Client: The target is a DUF1292 domain-containing protein from Anaerosolibacter. Its site mixes acidic side chains with hydrophobic patches across strands and loops. How can a 90-residue helical minibinder cover the greasy parts without stranding the charges?

Target sequence: MKINKIREIEYLEESVEVTLDVEFDKDFTNRWELADPYILAVYTKGDDNCLDYVELLEQGMIVHGYEMNEDEMQQVSDFLDQYHVKEKIENGYKS

Starting binder: SRQLRRLQRRVRFQVERQSRFVKRQIAKYRGKRLTPEQKERFEKYIKSLNEFIAGLGEKVDKDVATEEQAEQVRLKLLSIIKEILEVLAQ

The predicted pose of the binder on its target:
């Protein structure tokens, strides 16, 4: 799995949704029948605006039966930290 | 417990997220011509989606205590959404 960029940050009433453009190898995308996969990272609005969960989506729908492994979770976490997503979310509250 | 509340919150967010996704897809296809049969199916499944969402908070609080129960809620939602998107794709 390779994370290319933040596709979108959407601010909602109780959460913030961050979508990430990702690339998987061809064997993986064939096995899971993926045409437009992306990663959703969900932050809970509240005291510390922490990352609540991460999931794989296919054309906007949850990929049933897929579980992200520890290495994939770490890649997502590191990417979000590298691009200061938590700070961007905190600054978004000020508007 | 804290773990239970997190599971229930995650399920609610996932369902609400998928509902918003479907509404955006519907808006993209607003001008699409549907046959009377396609329109009837579309409206039936939209009604099912709206009813599913309207009761979501209580349903999750009452019925969802395990990951298996959460998956059943997600699967039910995905089946409704799949039908809607199939009508839109023809």
């Amino acid at each position: 799995m390779k994370i290319n960029k933040i596709r979108e940050i959407e601010y909602l009433e109780e959460s913030v949704e961050v979508t990430l453009d990702v690339e998987f190898d061809k064997d993986f995308t064939n096995r899971w029948e993926l045409a437009d996969p992306y990663i959703l990272a969900v932050y809970t609005k509240g005291d510390d605006n922490c990352l609540d969960y991460v999931e794989l989506l296919e054309q906007g729908m949850i990929v049933h039966g897929y579980e992200m492994n520890e290495d994939e979770m770490q890649q997502v976490s590191d990417f979000l930290d590298q691009y200061h997503v938590k700070e961007k979310i905190e600054n978004g509250y000020k508007s | 417990s804290r773990q239970l509340r997190r599971l229930q919150r995650r399920v609610r967010f996932q369902v609400e997220r998928q509902s918003r996704f479907v509404k955006r897809q519907i808006a993209k296809y607003r001008g699409k011509r549907l046959t009377p049969e396609q329109k009837e199916r579309f409206e039936k499944y939209i009604k099912s989606l709206n009813e599913f969402i309207a009761g979501l908070g209580e349903k999750v609080d009452k019925d969802v205590a395990t990951e298996e129960q959460a998956e059943q809620v997600r699967l039910k939602l995905l089946s409704i959404i799949k039908e809607i998107l199939e009508v839109l794709a023809q």

Consultant: Buried charges generally need partners, and hydrophobic surfaces need a close fit. All structures and effects on binding here are a model's predictions, not measurements. The starting binder, our initial working design, lays its first helix across the site, with some contacts from the third.

Client: What does K44H do in the second helix?

Consultant: Predicted affinity is about unchanged, so the working design stays. Neither lysine nor histidine here touches the target consistently. Elsewhere, binder Arg24 loses its salt bridge to target Glu10, at no evident cost.

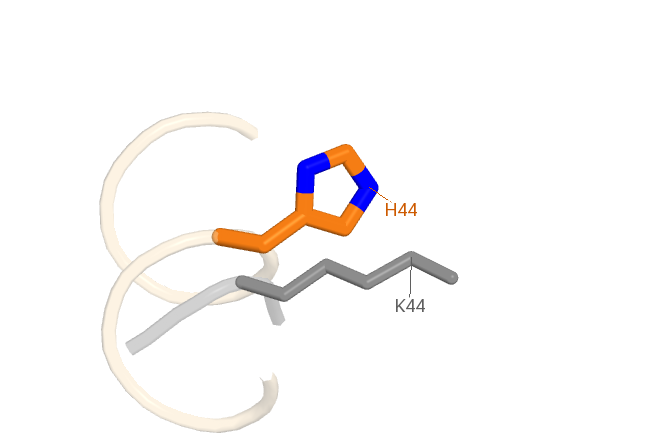
K44H, with the old side chain gray and the new one orange; target residues, blue in the close-ups, are too distant to appear here. In every panel, a dashed line is a polar contact in that particular model; the description keeps to bonds found in a majority of the models.

Client: And F13R, in the first helix?

Consultant: It scores below the working design. Binder Phe13 rests against target Glu14, Ser15 and Tyr53, while the arginine variant has no reliable placement. Despite the acids nearby, a flexible, charged chain is probably a poor substitute for a flat ring.

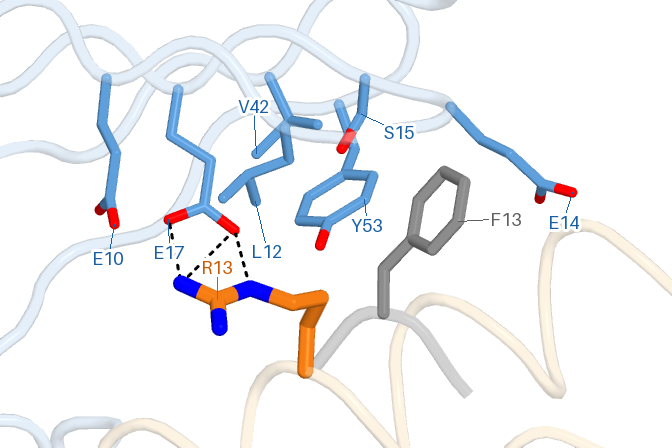
F13R among target residues including Glu14, Ser15 and Tyr53.

Client: How does R9K+Q18N+E71Y fare?

Consultant: Predicted affinity is lower. Binder Arg9 pairs with target Asp52, Gln18 hydrogen-bonds to the target's Gly60 backbone, and Glu71 to target His64. The shorter lysine and asparagine may not reach their partners, but the variant's position is uncertain, and no single mutation can be blamed.

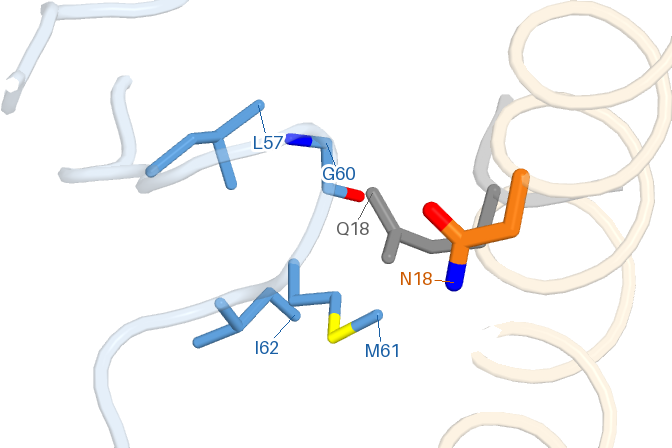
Q18N near target Gly60, Met61 and Ile62.

Client: What about Q18E+E71R?

Consultant: The pair is predicted to diminish binding, and leaves no trustworthy arrangement to inspect. Unlike binder Gln18, glutamate cannot donate a hydrogen bond to a backbone carbonyl, and it brings negative charge to an acidic target. Arginine also reverses the charge facing target His64. Either could contribute.

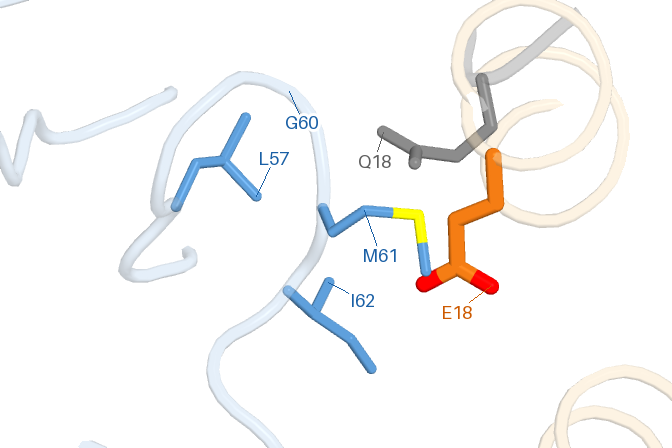
Q18E near target Gly60, Met61 and Ile62.

Client: How does R10L+Q14N+F21L compare?

Consultant: It scores below the working design. Binder Arg10 and Gln14 both lean on target Tyr53, Gln14 hydrogen-bonds to target Glu55, and Phe21 covers the target loop from Gln59 to Met61. All three replacements are smaller and may leave gaps, though the model cannot dock this variant with confidence.

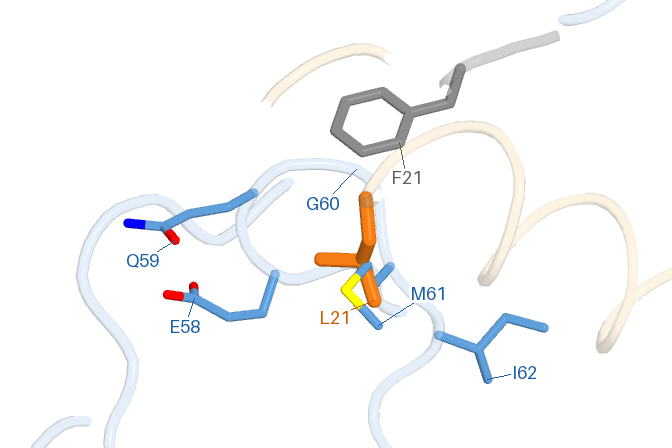
F21L laid onto the earlier design's pose, beside target Gln59, Gly60 and Met61.

Client: What happens with F13A?

Consultant: Predicted affinity is lower, with no dependable binding geometry. Alanine removes the ring that meets target Glu14, Ser15 and Tyr53 and adds no charge, which suggests that the ring's packing itself matters.

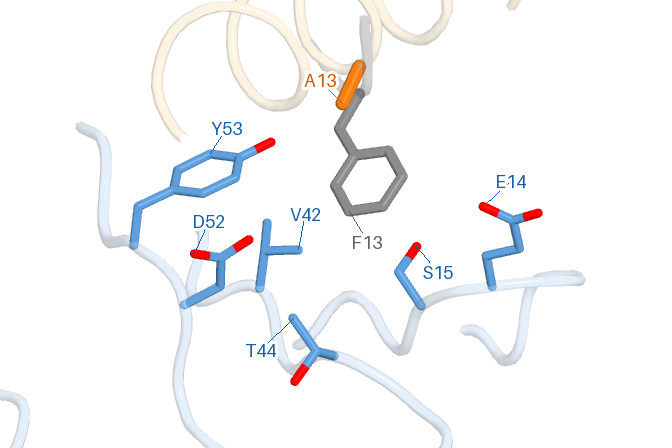
F13A with target Glu14, Ser15, Val42 and Tyr53.

Client: And F13M?

Consultant: Methionine is also predicted to diminish binding, and the placement is again uncertain. It is sizeable and hydrophobic, so greasiness alone seems insufficient. Taken together, the three replacements point to a preference for a rigid, flat surface beside target Tyr53.

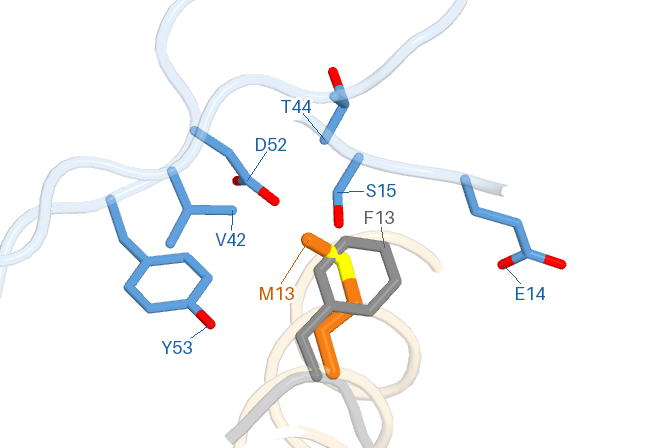
F13M with target Glu14, Ser15, Val42 and Tyr53.

Client: What does V22P do in the first helix?

Consultant: Predicted affinity is higher, and this becomes the working design. Binder Val22 has no consistent contact, whereas Pro22 sits against target Met61, and the binder shifts on the site. Its Arg6 and Arg10 gain hydrogen bonds to the target's Asp52 backbone, and Phe13 reaches target Val42. Some contacts go, including binder Gln18's hydrogen bond to target Gly60. Proline lacks a backbone NH and tends to bend helices, so the benefit may come from repositioning.

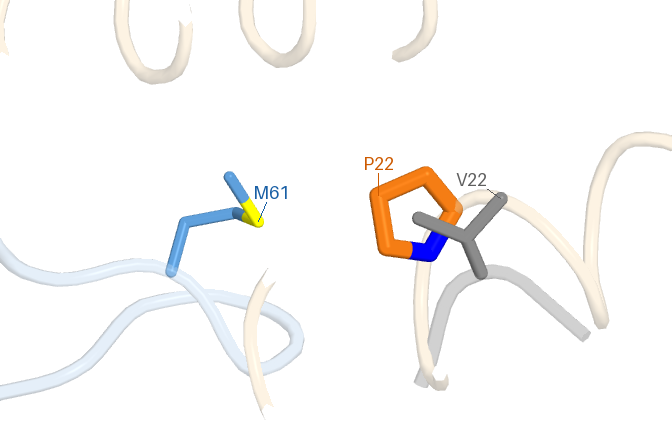
V22P beside target Met61.

Client: From there, what about P22W+F52V?

Consultant: That variant scores far below the working design, with no credible docking. Binder Pro22 touches target Met61, and Phe52, in the second helix, touches target Ile62. Tryptophan may crowd one spot while valine leaves a hollow at the other, but their effects cannot be separated.

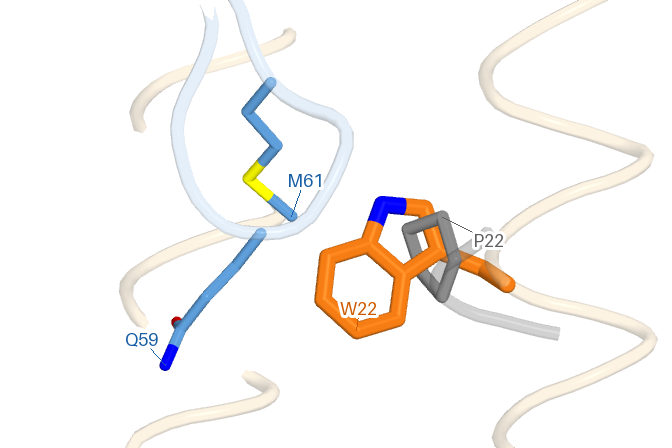
P22W near target Gln59 and Met61.

Client: And P22F alone?

Consultant: Predicted affinity is lower. Phenylalanine still meets target Met61, so merely touching that residue does not explain proline's advantage. Binder Arg17 loses its salt bridge to target Glu17 and its contact with target Gly60, although Arg20 gains target Leu12. Proline's effect on helix shape remains a plausible explanation.

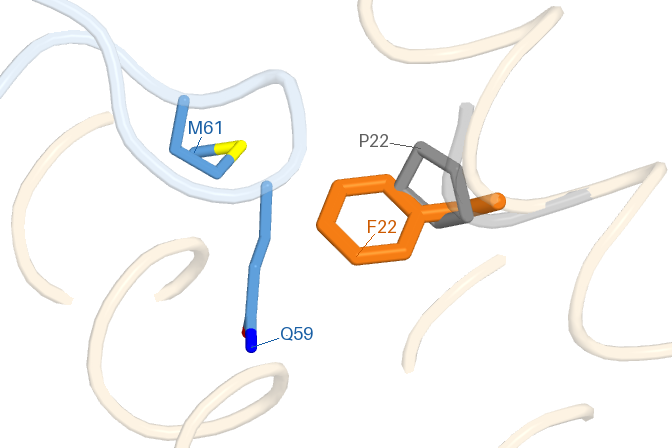
P22F near target Gln59 and Met61.

Client: How does R9M do?

Consultant: It is predicted to diminish binding sharply. Binder Arg9 forms a salt bridge with target Asp52, and with methionine the complex is no longer well defined. The side chain stays long but loses its charge and hydrogen-bond donors, so that ion pair probably helps anchor the helix.

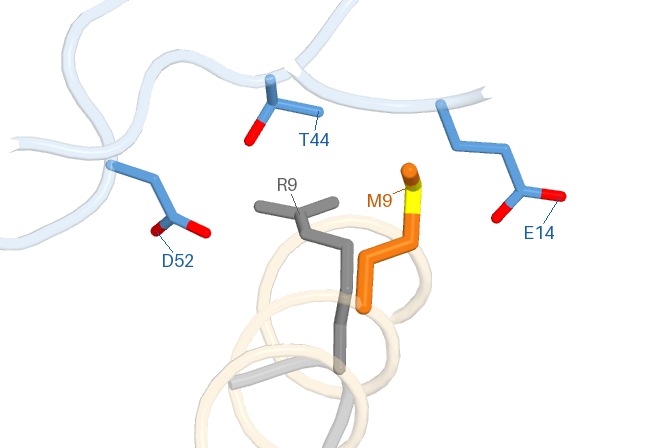
R9M with target Glu14, Thr44 and Asp52.

Client: What about R6I+R17M+P22A?

Consultant: Predicted affinity is much lower, and the binder's position is unclear. The variant gives up binder Arg6's salt bridge to target Asp52, Arg17's to target Glu17, and the proline against target Met61. Losing two positive charges on an acidic surface could be costly, but so could losing the proline.

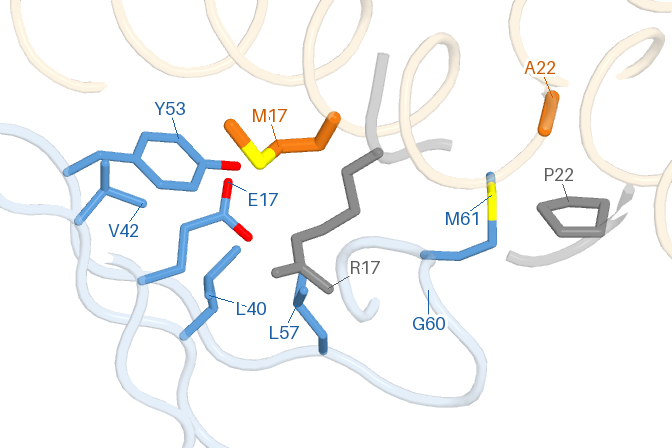
R17M and P22A with target residues including Glu17, Leu40 and Met61.

Client: And R9E+R20P+F21W?

Consultant: It scores far below the working design, without a reliable pose. Glutamate puts a like charge where binder Arg9 pairs with target Asp52. Proline removes Arg20's salt bridges to target Glu10 and Glu17 and may distort the helix, while tryptophan enlarges the ring against target Gln59 and Gly60. The charge reversal is a likely suspect given R9M, but is not isolated here.

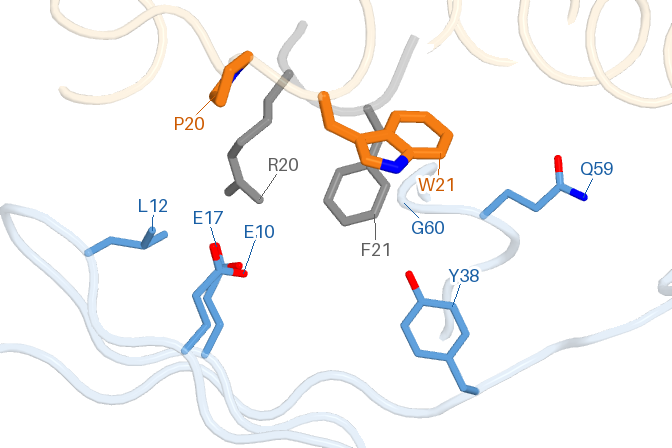
F21W and R20P laid onto the earlier design's pose, near target Glu10, Glu17, Gln59 and Gly60.

Client: What does F13M+K44H give on this working design?

Consultant: Much lower predicted affinity, and no settled placement. Binder Phe13 now contacts target Val42 as well as Glu14, Ser15 and Tyr53, and Lys44 hydrogen-bonds to the target's Glu33 backbone. The earlier single mutations cast suspicion on F13M, but Lys44 now has a contact to lose too.

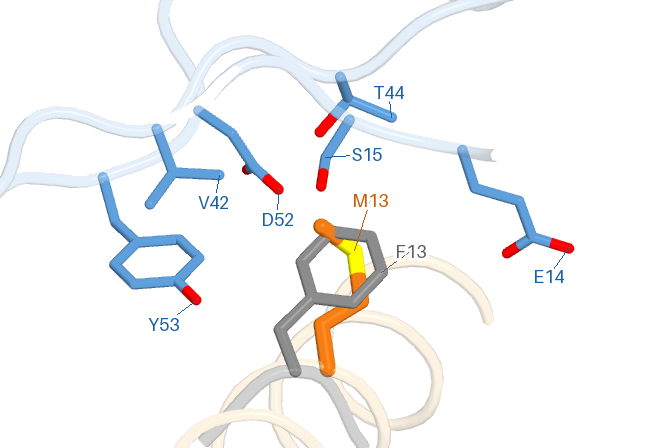
F13M with target Glu14, Ser15, Val42 and Tyr53.

Client: How about Q14R+F21S?

Consultant: This pair is predicted to boost binding and becomes the working design. Binder Arg14 replaces glutamine's hydrogen bond to target Glu55 with a salt bridge, keeps target Ile62 and adds Tyr53. Arginine suits such a spot, with a charged tip for the acid and a long stem for packing. Ser21 retains target Gly60 but loses Gln59. Elsewhere, binder Arg17 gains a hydrogen bond to the target's Gly60 backbone, while Arg6 lets go of target Asp52. Arg14 looks the likelier contributor, though neither mutation appears alone.

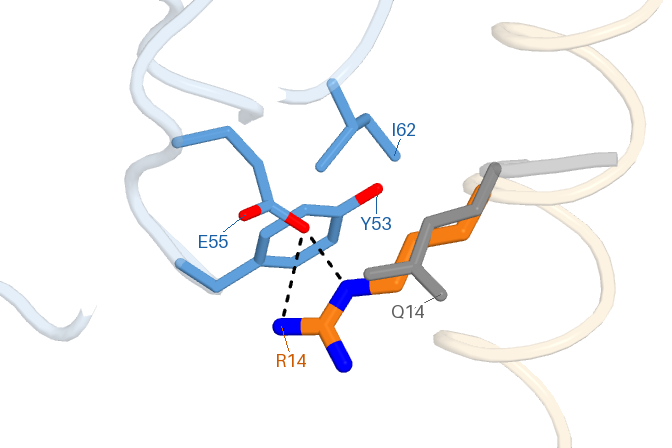
Q14R with target Tyr53, Glu55 and Ile62.

Client: What does L49F do in the second helix?

Consultant: Predicted affinity is far lower. Binder Leu49 nestles against target Met61, and the phenylalanine variant has no convincing docked position. The larger, stiffer ring may fit badly there or disturb the binder's own helix packing.

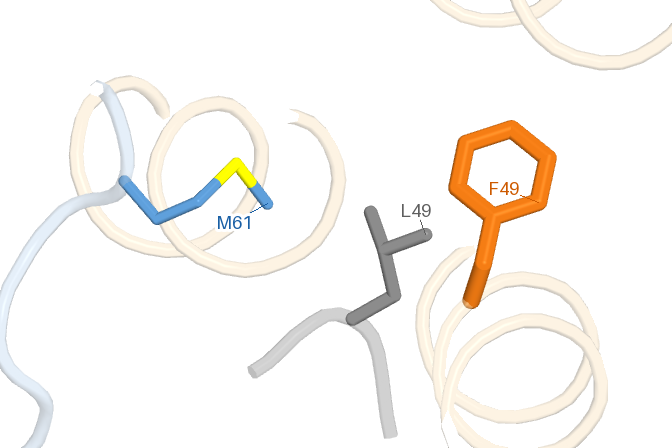
L49F laid onto the earlier design's pose, beside target Met61.

Client: And S21F+K44H+V73I?

Consultant: It scores far above the working design and replaces it. Restored binder Phe21 covers target Met61 as well as Gly60. Where Lys44 only grazes target Gln59, His44 lies against target Glu58, Gln59 and Met61 and hydrogen-bonds to the Glu58 backbone. Binder Ser48 gains a hydrogen bond to the target's Ile62 backbone, though Tyr45 loses one to target Gln59. Position 73, in the third helix, has no consistent target contact before or after.

The gain plausibly comes from enclosing the Met61 loop between two helices, but belongs to the set. K44H makes no difference in the starting design, so any benefit from it seems to depend on its surroundings.

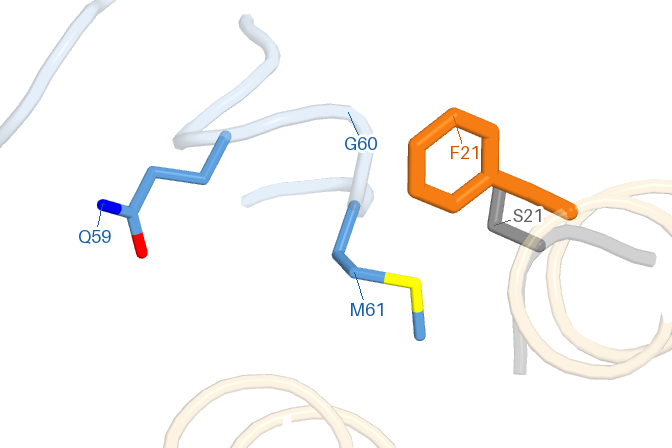
S21F beside target Gln59, Gly60 and Met61.

Client: Which design comes out best overall?

Consultant: That one, which carries Q14R+V22P+K44H+V73I relative to the start. Its predicted affinity is far higher than the starting binder's, and its interface is modelled with confidence.

Final binder: SRQLRRLQRRVRFRVERQSRFPKRQIAKYRGKRLTPEQKERFEHYIKSLNEFIAGLGEKVDKDVATEEQAEQIRLKLLSIIKEILEVLAQ

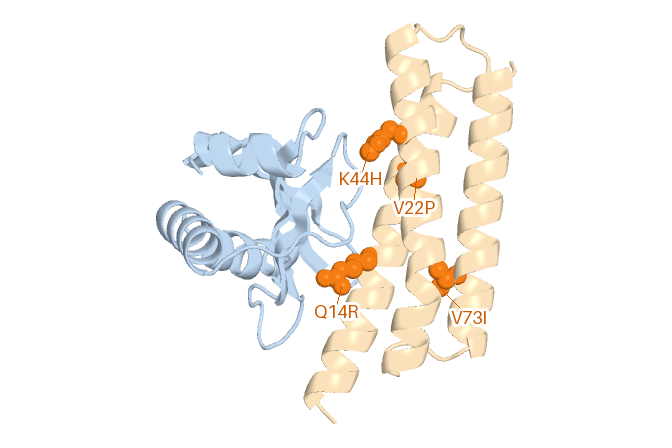
The final complex, with the target pale blue, the binder pale orange and side chains that differ from the start as orange spheres.

Client: So what does this target want from a binder?

Consultant: The predictions favor a first helix lined with arginines: binder Arg9 and Arg10 for target Asp52, Arg12 for Glu14, Arg14 for Glu55, Arg17 and Arg20 for Glu17, and Arg20 and Arg24 for Glu10. Of these, only Arg9 has the support of a single mutation. Among the charges, they favor binder Phe13's flat ring against target Tyr53.

Around target Met61, they favor a close-fitting enclosure of binder Phe21, Pro22, His44, Tyr45 and Leu49, with hydrogen bonds from Arg17, Gln18, His44 and Ser48 to the target's backbone.

They disfavor removing the charge at binder position 9, trading the ring at 13 for arginine, alanine or methionine, and putting phenylalanine at 22 or 49. New acidic residues facing the site also look unpromising, though those appear only alongside other mutations.